# Antibody substitutions against a bacterial Roadblock/LAMTOR2 domain

The surface this antibody comes to cover is a patch of helices and loops, with a small piece of strand, on a bacterial Roadblock/LAMTOR2 domain-containing protein. All structures and binding effects described here are computed, and none has been measured.

Target sequence: MLPEALLDRIFQLSPRVRYAAVRVGTQLWVRQREGIANASAAETDRFEELLVNPALLTLVTQRGAIDCGGARCLLVRYGQCFQFVRAWADGHVSVALDPAADVIGLAGQLDGLLEGMAS

Starting antibody Fv: VH: EVQLVESGGGLVQPGGSLRLSCATSGFTFSDSFMSWVRQPPGKALEWLGFIFSKASGYTTEYSASVKGRFSISRDNSQSILYLQMNTLRAEDSATYYCAREEYKIEALDYWGQGTSVTVSS VL: DIVMTQSPSSLAVSAGEKVTMSCKSSQSLQLSGSNLNFLAWYQQKPGQSPKLLIYWASKRASGVPDRFTGSGSGTDFTLTINGVQAEDLAVYYCKQRYDGTTFGGGTKLELK

Here is the predicted structure of the unmutated complex.
């Protein structure tokens, strides 16, 4: 599945998706919903997706492997959004969700979407 | 031109079943979200559920009022949307519309003319 | 579920007048920190199926006359018809798409 096609599916999942990124190797695809005030800058998105999220994912993956059955996804509450992060292919997927959303339900739907596309 | 045409309405007894069809043309059906909406005589519109596009694996979502009794399916080779209605009640009497949802605007941009269902003994 | 409340349930006006109708939601339809509100308005003329008028609270659908204006954000929305014409006789419904889908009860517009 091409990263742009995956971004299409993520944004089709819910109007409460604010931003999504797909990282495969060293390449990054980013999509931002239009009309969001204080939308993140490209440099901030690169810092988050190339440094922050891979580091967090590595840590939770290592912790989960000990006695939690591995890691499925990471969900972080920031001041302006919830961020869903999950390993996918040779990289990860990151999705910013509206903080008023039912985040657990959306995370489950995202998890199922990415599981179906991994094969 | 986009066209949506419902059929299969009629008179049915309480507890019965009925399948509605929505024949579509003028757009790529498999790429579209599709909804069913009903309207009892003289009353407001009520959304019943929708079915996602090919990109989302054609999954479905239902309103609480019909979940478990109604199911939405699609035949993408014939471009037909279906509504299977089971365990029908008198309050299910309404005009049933199919509609296309344009997900980029989060709205139902094309509607059919509707088909009438009457649940009566 | 998000409850949508429309008011008034009906109103009657003379042709050429300005008409305002209200739609309120039980929770915010605004994507936080944005101008996006997931609210649409539909027009249903007697004996016809509904037609999309307004999406994103304020954007007119293709072919909708300029006299139709949507406004509001969060939980409070308004449809305004500036200079009502005979063909505007209809029931107007608002609908949210923030979480699931819910229609309001409708506002019936009549001409005196």
């Amino acid at each position: 599945m091409l990263p742009e096609a995956l971004l299409d599916r993520i944004f089709q999942l819910s109007p409460r998706v604010r931003y999504a990124a797909v990282r495969v190797g060293t390449q990054l695809w980013v999509r931002q919903r239009e009309g969001i005030a204080n939308a993140s800058a490209a440099e901030t998105d690169r810092f988050e997706e190339l440094l922050v999220n891979p580091a967090l994912l590595t840590l939770v993956t290592q912790r989960g492997a000990i006695d939690c059955g591995g890691a499925r996804c990471l969900l972080v509450r920031y001041g302006q959004c919830f961020q869903f992060v999950r390993a996918w292919a040779d990289g990860h997927v990151s999705v910013a969700l509206d903080p008023a959303a039912d985040v657990i339900g959306l995370a489950g739907q995202l998890d199922g979407l990415l599981e179906g596309m991994a094969s | 031109e986009v066209q949506l045409v419902e059929s299969g309405g009629g008179l049915v007894q309480p507890g019965g079943s009925l399948r509605l069809s929505c024949a579509t043309s003028g757009f790529t059906f498999s790429d579209s979200f599709m909804s069913w909406v009903r309207q009892p005589p003289g009353k407001a519109l009520e959304w019943l559920g929708f079915i996602f596009s090919k990109a989302s694996g054609y999954t479905t979502e239902y309103s609480a009022s019909v979940k478990g009794r109604f199911s939405i399916s699609r035949d993408n080779s014939q471009s037909i949307l279906y509504l299977q209605m089971n365990t029908l009640r008198a309050e299910d009497s309404a005009t049933y519309y199919c509609a296309r949802e344009e997900y980029k605007i989060e709205a139902l941009d094309y509607w059919g003319q509707g088909t009438s269902v009457t649940v009566s003994s | 579920d998000i409850v949508m409340t429309q008011s008034p349930s009906s109103l009657a006006v003379s042709a050429g007048e300005k008409v305002t109708m209200s739609c309120k939601s039980s929770q915010s339809l605004q994507l936080s920190g944005s101008n996006l509100n997931f609210l649409a308005w539909y027009q249903q003329k007697p004996g016809q199926s509904p037609k999309l008028l307004i999406y994103w609270a304020s954007k007119r659908a293709s072919g909708v006359p300029d006299r139709f204006t949507g406004s509001g954000s969060g939980t409070d929305f308004t449809l305004t018809i500036n200079g009502v014409q005979a063909e505007d006789l209809a029931v107007y419904y608002c609908k949210q798409r923030y979480d699931g889908t819910t229609f309001g009860g409708g506002t019936k517009l009549e001409l005196k």

On the target, the patch takes in helical residues A5, D8, R9, Q12, L13 and Q109, strand residue R18, and loop residues P15, R16, R33 to N38 and D98 to A101. Antibody residues carry the prefix H: (heavy chain) or L: (light chain), and residues without a prefix belong to the target. Numbering runs sequentially along each chain and follows no antibody scheme.

Each mutant is made from, and compared with, the best design so far. At first this is the starting antibody, which has no reliably modelled position on the target.

## Mutant 1: L:Y98N

Q: What happens when L:Y98N replaces a CDR-L3 tyrosine with a small polar side chain?

A: Predicted binding is weaker, and the starting antibody is kept. Asparagine gives up the broad packing surface of an aromatic ring, but neither version docks reliably, so no particular contact can be blamed.

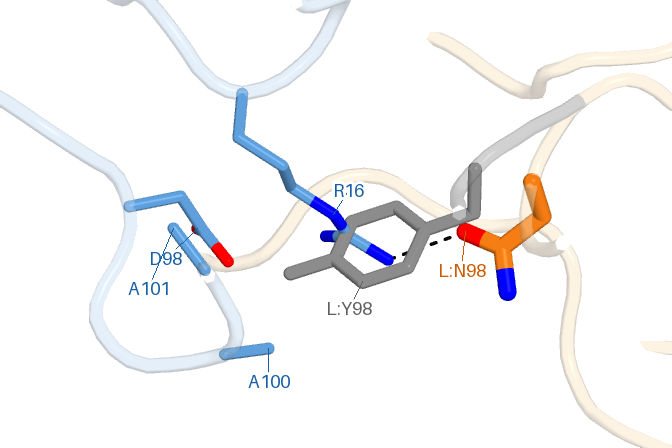
L:Y98N is shown with the old side chain in gray, the new one in orange, and target residues R16, D98, A100 and A101 in blue. Only one of the repeated predictions is pictured each time, with dashes for its possible hydrogen bonds; the text counts only contacts that most of the models share.

## Mutant 2: L:G33T

Q: How does L:G33T, in CDR-L1, affect the design?

A: It weakens predicted binding and is dropped. Branched threonine allows fewer backbone shapes than glycine and may constrain the loop. With the docking uncertain before and after, that is only a guess.

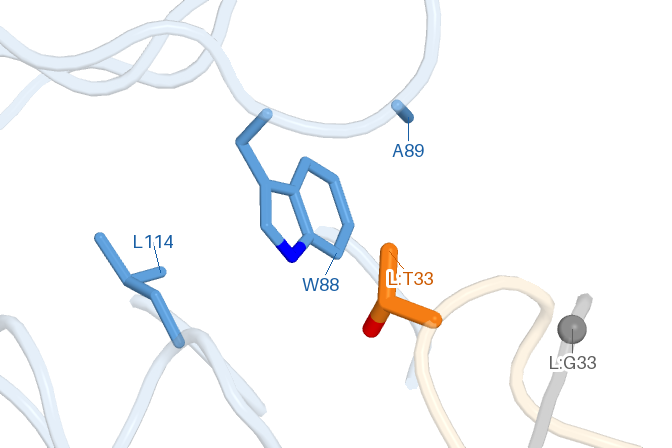
L:G33T is shown near target W88, A89 and L114, with the old binder laid onto the new pose.

## Mutant 3: L:L31N and L:D99Q

Q: What follows from pairing L:L31N in CDR-L1 with L:D99Q in CDR-L3?

A: The pair gives weaker predicted binding, so neither is kept. One substitution removes a hydrophobic side chain and the other a negative charge. Their effects cannot be separated, and there is still no dependable complex to inspect.

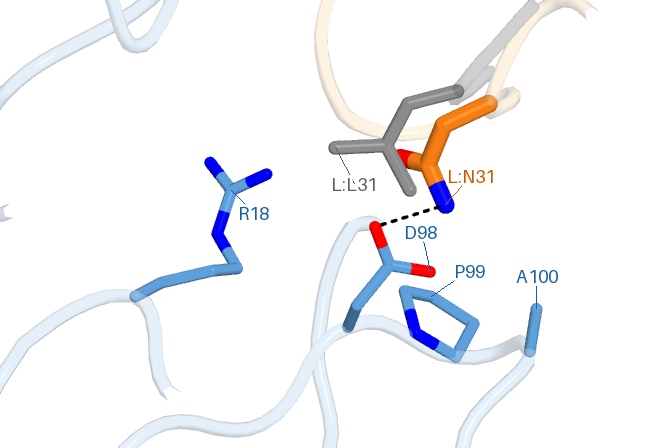
L:L31N is shown near target R18, D98, P99 and A100, with the old binder laid onto the new pose.

## Mutant 4: L:F38E

Q: What does L:F38E do by exchanging a CDR-L1 ring for an acid?

A: Binding is predicted to be weaker, and the starting antibody stays in place. Glutamate is a poor stand-in wherever phenylalanine's nonpolar bulk is needed, though the unsettled docking leaves the cause open.

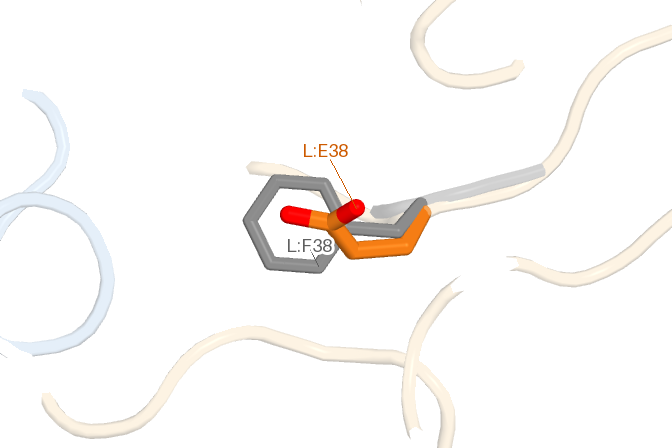
L:F38E is shown with the old binder laid onto the new pose and no target residue close enough to draw.

## Mutant 5: L:S34E

Q: What does L:S34E do by exchanging a CDR-L1 serine for an acid?

A: Predicted binding is stronger, and this mutant becomes the best design so far. The antibody, previously unplaced, now takes up a defined position. L:E34 forms a salt bridge with the target's R18, packs against I36 and N38, and hydrogen-bonds to N38 and to the backbone of A37 and N38.

Glutamate reaches farther than serine, and its carboxylate can both pair with arginine and accept hydrogen bonds. That combination probably anchors CDR-L1 between the target's strand and the nearby loop.

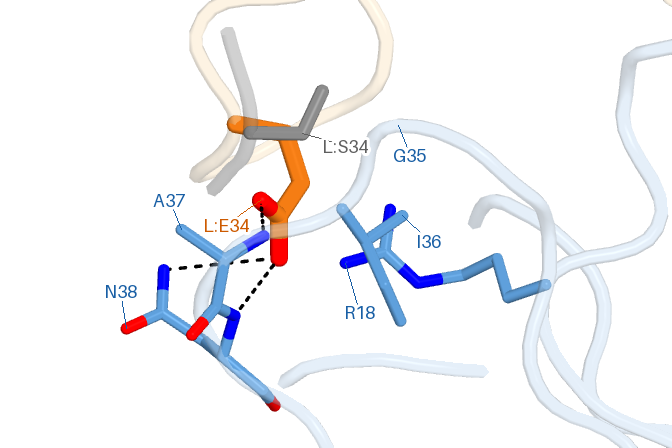
L:S34E is shown with target R18, G35, I36, A37 and N38.

## Mutant 6: H:Y103L and H:K104Y

Q: How does the design respond to H:Y103L and H:K104Y, neighbors in CDR-H3?

A: Predicted binding is much weaker, and both are discarded. Beforehand, H:Y103 rests against the target's Q12 and H:K104 just grazes the target's E34. Afterward, the antibody has no reliable placement. Losing a positive charge near an acid may contribute, as may reshaping the loop, but such modest contacts do not explain the size of the drop.

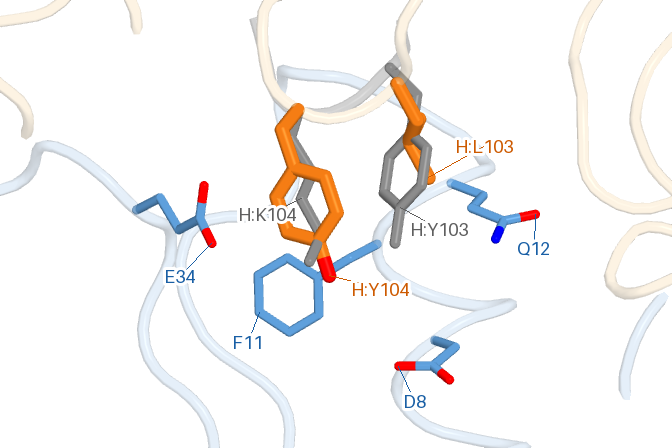
H:K104Y and H:Y103L are shown near target D8, F11, Q12 and E34, with the mutant laid onto the earlier design's pose.

## Mutant 7: H:Y103K, L:L31G and L:E34Y

Q: What is the combined effect of H:Y103K in CDR-H3 with L:L31G and L:E34Y in CDR-L1?

A: The result is far weaker predicted binding, and the set is rejected. In the parent, H:Y103 packs against Q12, L:L31 lies against R18 and D98, and L:E34 holds R18 and the I36 to N38 loop. The mutant no longer docks convincingly. Glycine has no side chain to pack and tyrosine cannot make the salt bridge, so damage to CDR-L1 is a plausible cause, though no substitution is isolated.

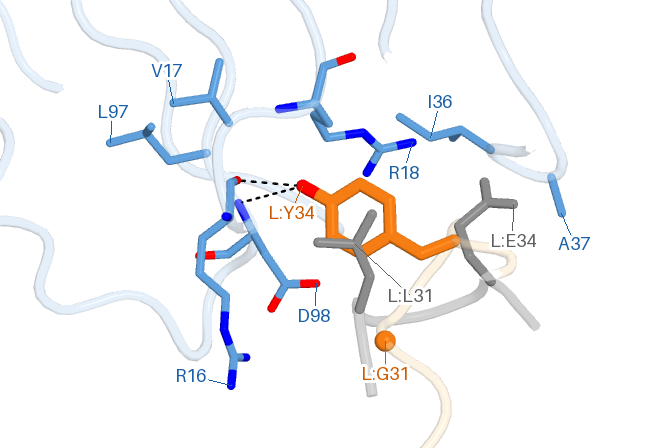
L:E34Y and L:L31G are shown with target R16, V17, R18, I36, A37, L97 and D98.

## Mutant 8: H:Y103K, H:K104Q and L:E34S

Q: What comes of H:Y103K and H:K104Q together with L:E34S, which restores the original serine?

A: Binding is predicted to be much weaker, so the best design so far stands. The defined docking disappears, and with it the CDR-H3 contacts to the target's Q12 and E34 and the network around L:E34. Every earlier design with serine here also lacks a reliable position. This points toward the lost glutamate, although the CDR-H3 substitutions may add to the effect.

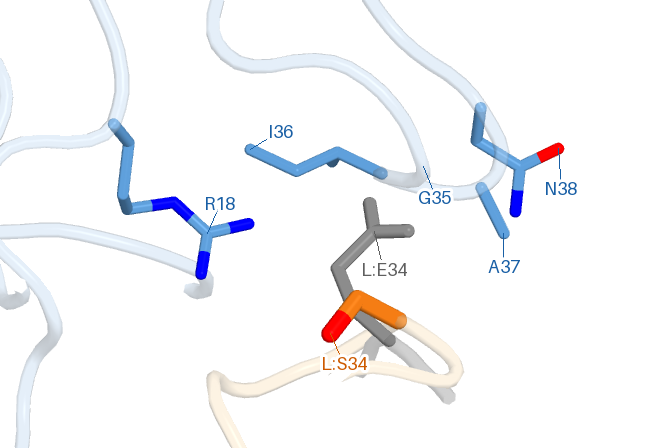
L:E34S is shown with target R18, G35, I36, A37 and N38.

## Mutant 9: H:D31Q

Q: What does H:D31Q change by neutralizing an acid in CDR-H1?

A: Predicted binding is essentially unchanged, and the substitution is not adopted. Neither side chain makes a lasting contact with the target, which probably explains why the charge matters so little.

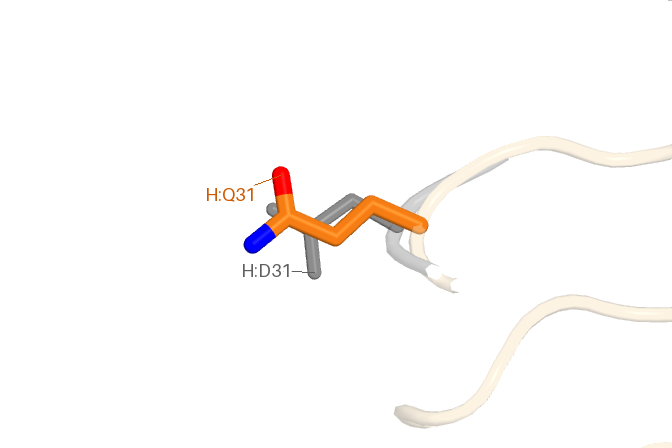
H:D31Q is shown with no target residue close enough to draw.

## Mutant 10: H:F33L, H:F52R and H:S56G

Q: How does the design fare with H:F33L in CDR-H1 plus H:F52R and H:S56G in CDR-H2?

A: Predicted binding is much stronger, and all three substitutions enter the best design so far. H:F52 only packs against L13, whereas H:R52 packs against both Q12 and L13 and hydrogen-bonds to their backbone. H:S56 merely brushes R9 and L113, while H:G56 makes a backbone hydrogen bond to Q12. Meanwhile, H:L33 does not steadily hold the Q12 contact of H:F33, and L:L36 stops packing against G35.

Arginine suits the end of a helix, where exposed carbonyls can accept its hydrogen bonds, and glycine may let the loop come closer. Both are plausible contributors, but the gain belongs to the set.

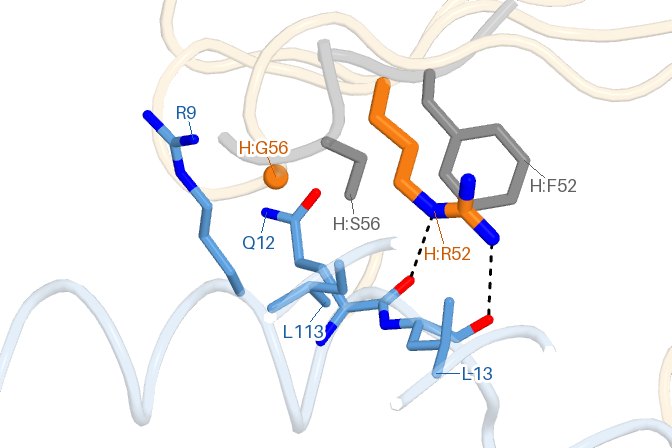
H:F52R and H:S56G are shown with target R9, Q12, L13 and L113.

## Mutant 11: H:G57W and L:E34W

Q: What happens when H:G57W and L:E34W put tryptophans into CDR-H2 and CDR-L1?

A: They make predicted binding far weaker and are not kept. H:G57 has only a glancing contact with R9, while L:E34 has its salt bridge and loop hydrogen bonds. With the tryptophans, no dependable docking remains. An indole cannot replace a carboxylate opposite R18, which seems a likely cause, and bulk in CDR-H2 may also cost something.

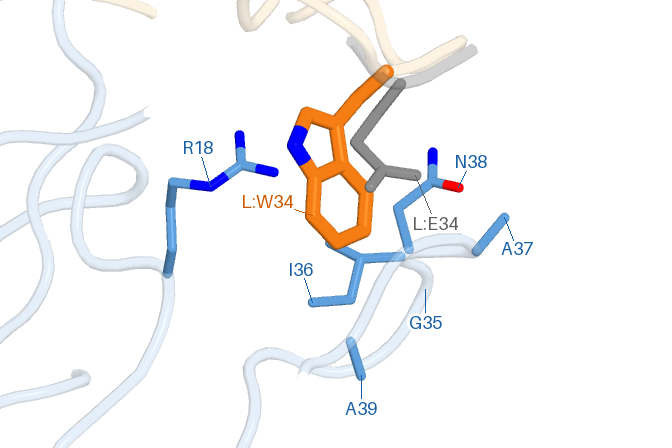
L:E34W is shown near target R18 and G35 to A39, with the mutant laid onto the earlier design's pose.

## Mutant 12: H:G57Y and H:K104Y

Q: What about tyrosines in CDR-H2 and CDR-H3, through H:G57Y and H:K104Y?

A: Weaker binding is predicted, and the pair is set aside. H:Y57 packs against M1, R9 and M117, where glycine only skims R9. However, H:G56 loses its backbone hydrogen bond to Q12. H:Y104 still packs against the target's E34 but cannot make the salt bridge that H:K104 forms in the parent. The added packing apparently fails to repay the polar losses.

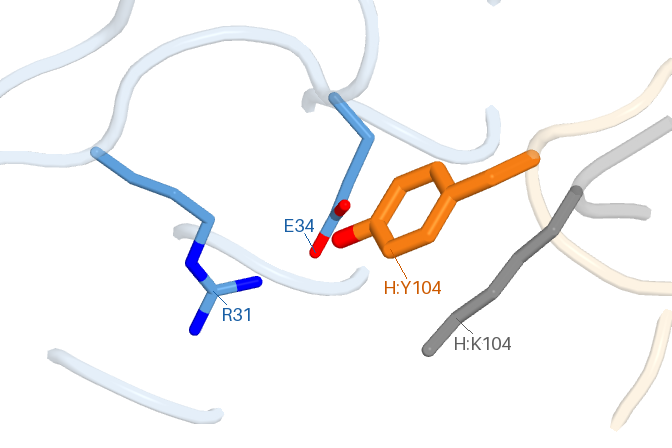
H:K104Y is shown with target R31 and E34.

## Mutant 13: H:R52Y, H:G56R and L:E34S

Q: What results from H:R52Y and H:G56R in CDR-H2, combined with L:E34S?

A: Predicted binding becomes much weaker, and none is carried forward. The parent grips Q12 and L13 through H:R52, Q12 through H:G56, and R18 and the nearby loop through L:E34. The mutant cannot be placed reliably. Disturbing polar anchors on both chains probably explains this, though their shares are unknown.

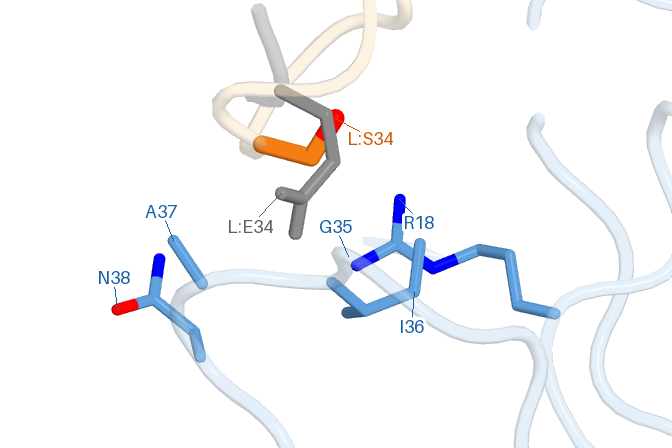
L:E34S is shown with target R18, G35, I36, A37 and N38.

## Mutant 14: H:A55S and H:Y103H

Q: What is the effect of H:A55S in CDR-H2 alongside H:Y103H in CDR-H3?

A: The pair gives stronger predicted binding and becomes the best design so far. H:S55 keeps alanine's backbone-to-backbone hydrogen bond with R9, and adds packing against D8 and a hydrogen bond to Q12. H:H103 gives up tyrosine's steady contact with Q12, and the bond from H:G56 to Q12 is lost too.

Serine adds a hydroxyl with little extra bulk, a good match for this polar helix face. It offers the more visible explanation, but the two substitutions are not tested separately.

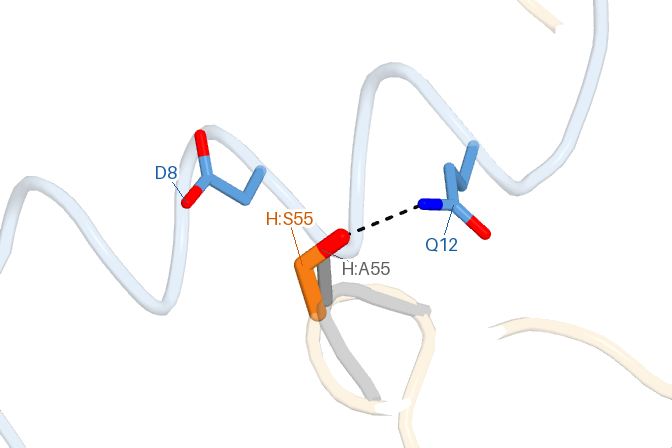
H:A55S is shown with target D8 and Q12.

## Mutant 15: L:S32H

Q: How does L:S32H, in CDR-L1, alter the design?

A: Predicted binding stays about the same, so serine is retained. Both residues make backbone hydrogen bonds to R18 and D98 and pack against P99. Histidine trades serine's additional hydrogen bond to D98 for a hydrogen bond and packing with Q80. Elsewhere, H:G56 regains its bond to Q12 while L:E34 loses its salt bridge to R18. The gains and losses seem to cancel.

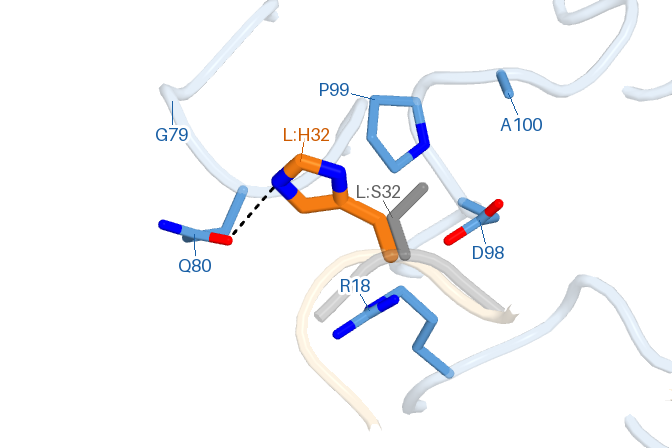
L:S32H is shown with target R18, G79, Q80, D98, P99 and A100.

## Mutant 16: H:R52P, H:G56A and L:D99E

Q: What do H:R52P and H:G56A in CDR-H2 do together with L:D99E in CDR-L3?

A: Predicted binding is weaker, and the parent is kept. H:P52 only grazes Q12, losing arginine's hydrogen bonds and packing at Q12 and L13. L:E99 has just a faint contact with R16, where aspartate packs and forms a salt bridge. H:S55 loses its contacts with D8 and Q12 and exchanges its backbone-to-backbone bond with R9 for a different backbone hydrogen bond.

There are gains: H:A56 packs against R9 and Q12, which glycine only brushes, and its backbone bonds to R9, while L:W56 packs against the target's E34 and G35. These apparently fall short of replacing the lost polar contacts.

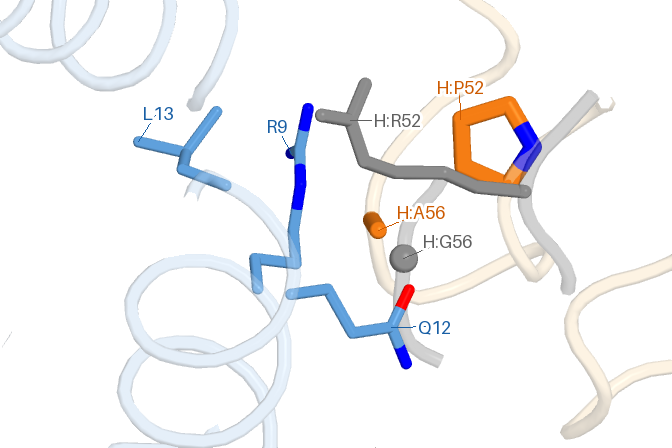
H:G56A and H:R52P are shown with target R9, Q12 and L13.

## The best design overall

Mutant 14 is the best design, carrying L:S34E, H:F33L, H:F52R, H:A55S, H:S56G and H:Y103H. Its predicted binding is much stronger than that of the starting antibody, although the modelled interface is only moderately certain.

Final antibody Fv: VH: EVQLVESGGGLVQPGGSLRLSCATSGFTFSDSLMSWVRQPPGKALEWLGFIRSKSGGYTTEYSASVKGRFSISRDNSQSILYLQMNTLRAEDSATYYCAREEHKIEALDYWGQGTSVTVSS VL: DIVMTQSPSSLAVSAGEKVTMSCKSSQSLQLSGENLNFLAWYQQKPGQSPKLLIYWASKRASGVPDRFTGSGSGTDFTLTINGVQAEDLAVYYCKQRYDGTTFGGGTKLELK

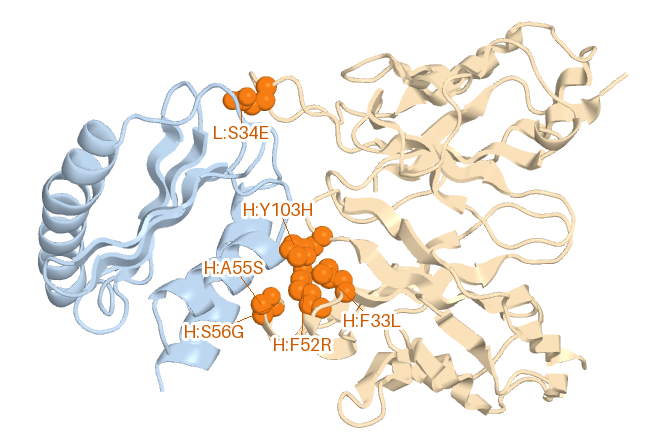
The whole final complex is shown with the target in pale blue, the binder in pale orange, and side chains that differ from the start as orange spheres.

## What the predictions favor on this target

Around R18 and the I36 to N38 loop, the predictions favor a long acidic side chain. L:E34 is the only substitution that improves predicted binding in a test by itself. Beside it, L:G33 bonds through its backbone to N38, L:L31 supplies nonpolar packing against R18 and D98, and L:S32 adds hydrogen bonds, with histidine tolerated in its place.

At the helix running from D8 to L13, they favor hydrogen-bond donors in a compact loop. H:R52 reaches the backbone of Q12 and L13, while the small polar H:S53 and H:S55 bond to Q12. In the final model, H:L33 also packs against Q12.

Across the rest of the patch, they favor complementary charges: H:K104 for the target's E34, H:E106 for R33 and L:D99 for R16. Aromatic packing comes from L:F38 against P15 and R33, and from L:Y98 against R16.

The predictions argue against replacing L:E34 with serine or an aromatic residue, giving up H:R52 or H:K104, or putting a large ring at H:G57, although all of these appear only in combined mutants. Tested singly on the starting antibody, L:Y98N, L:G33T and L:F38E are also disfavored. Overall, the modelled surface rewards well-placed charges and hydrogen bonds more than added bulk.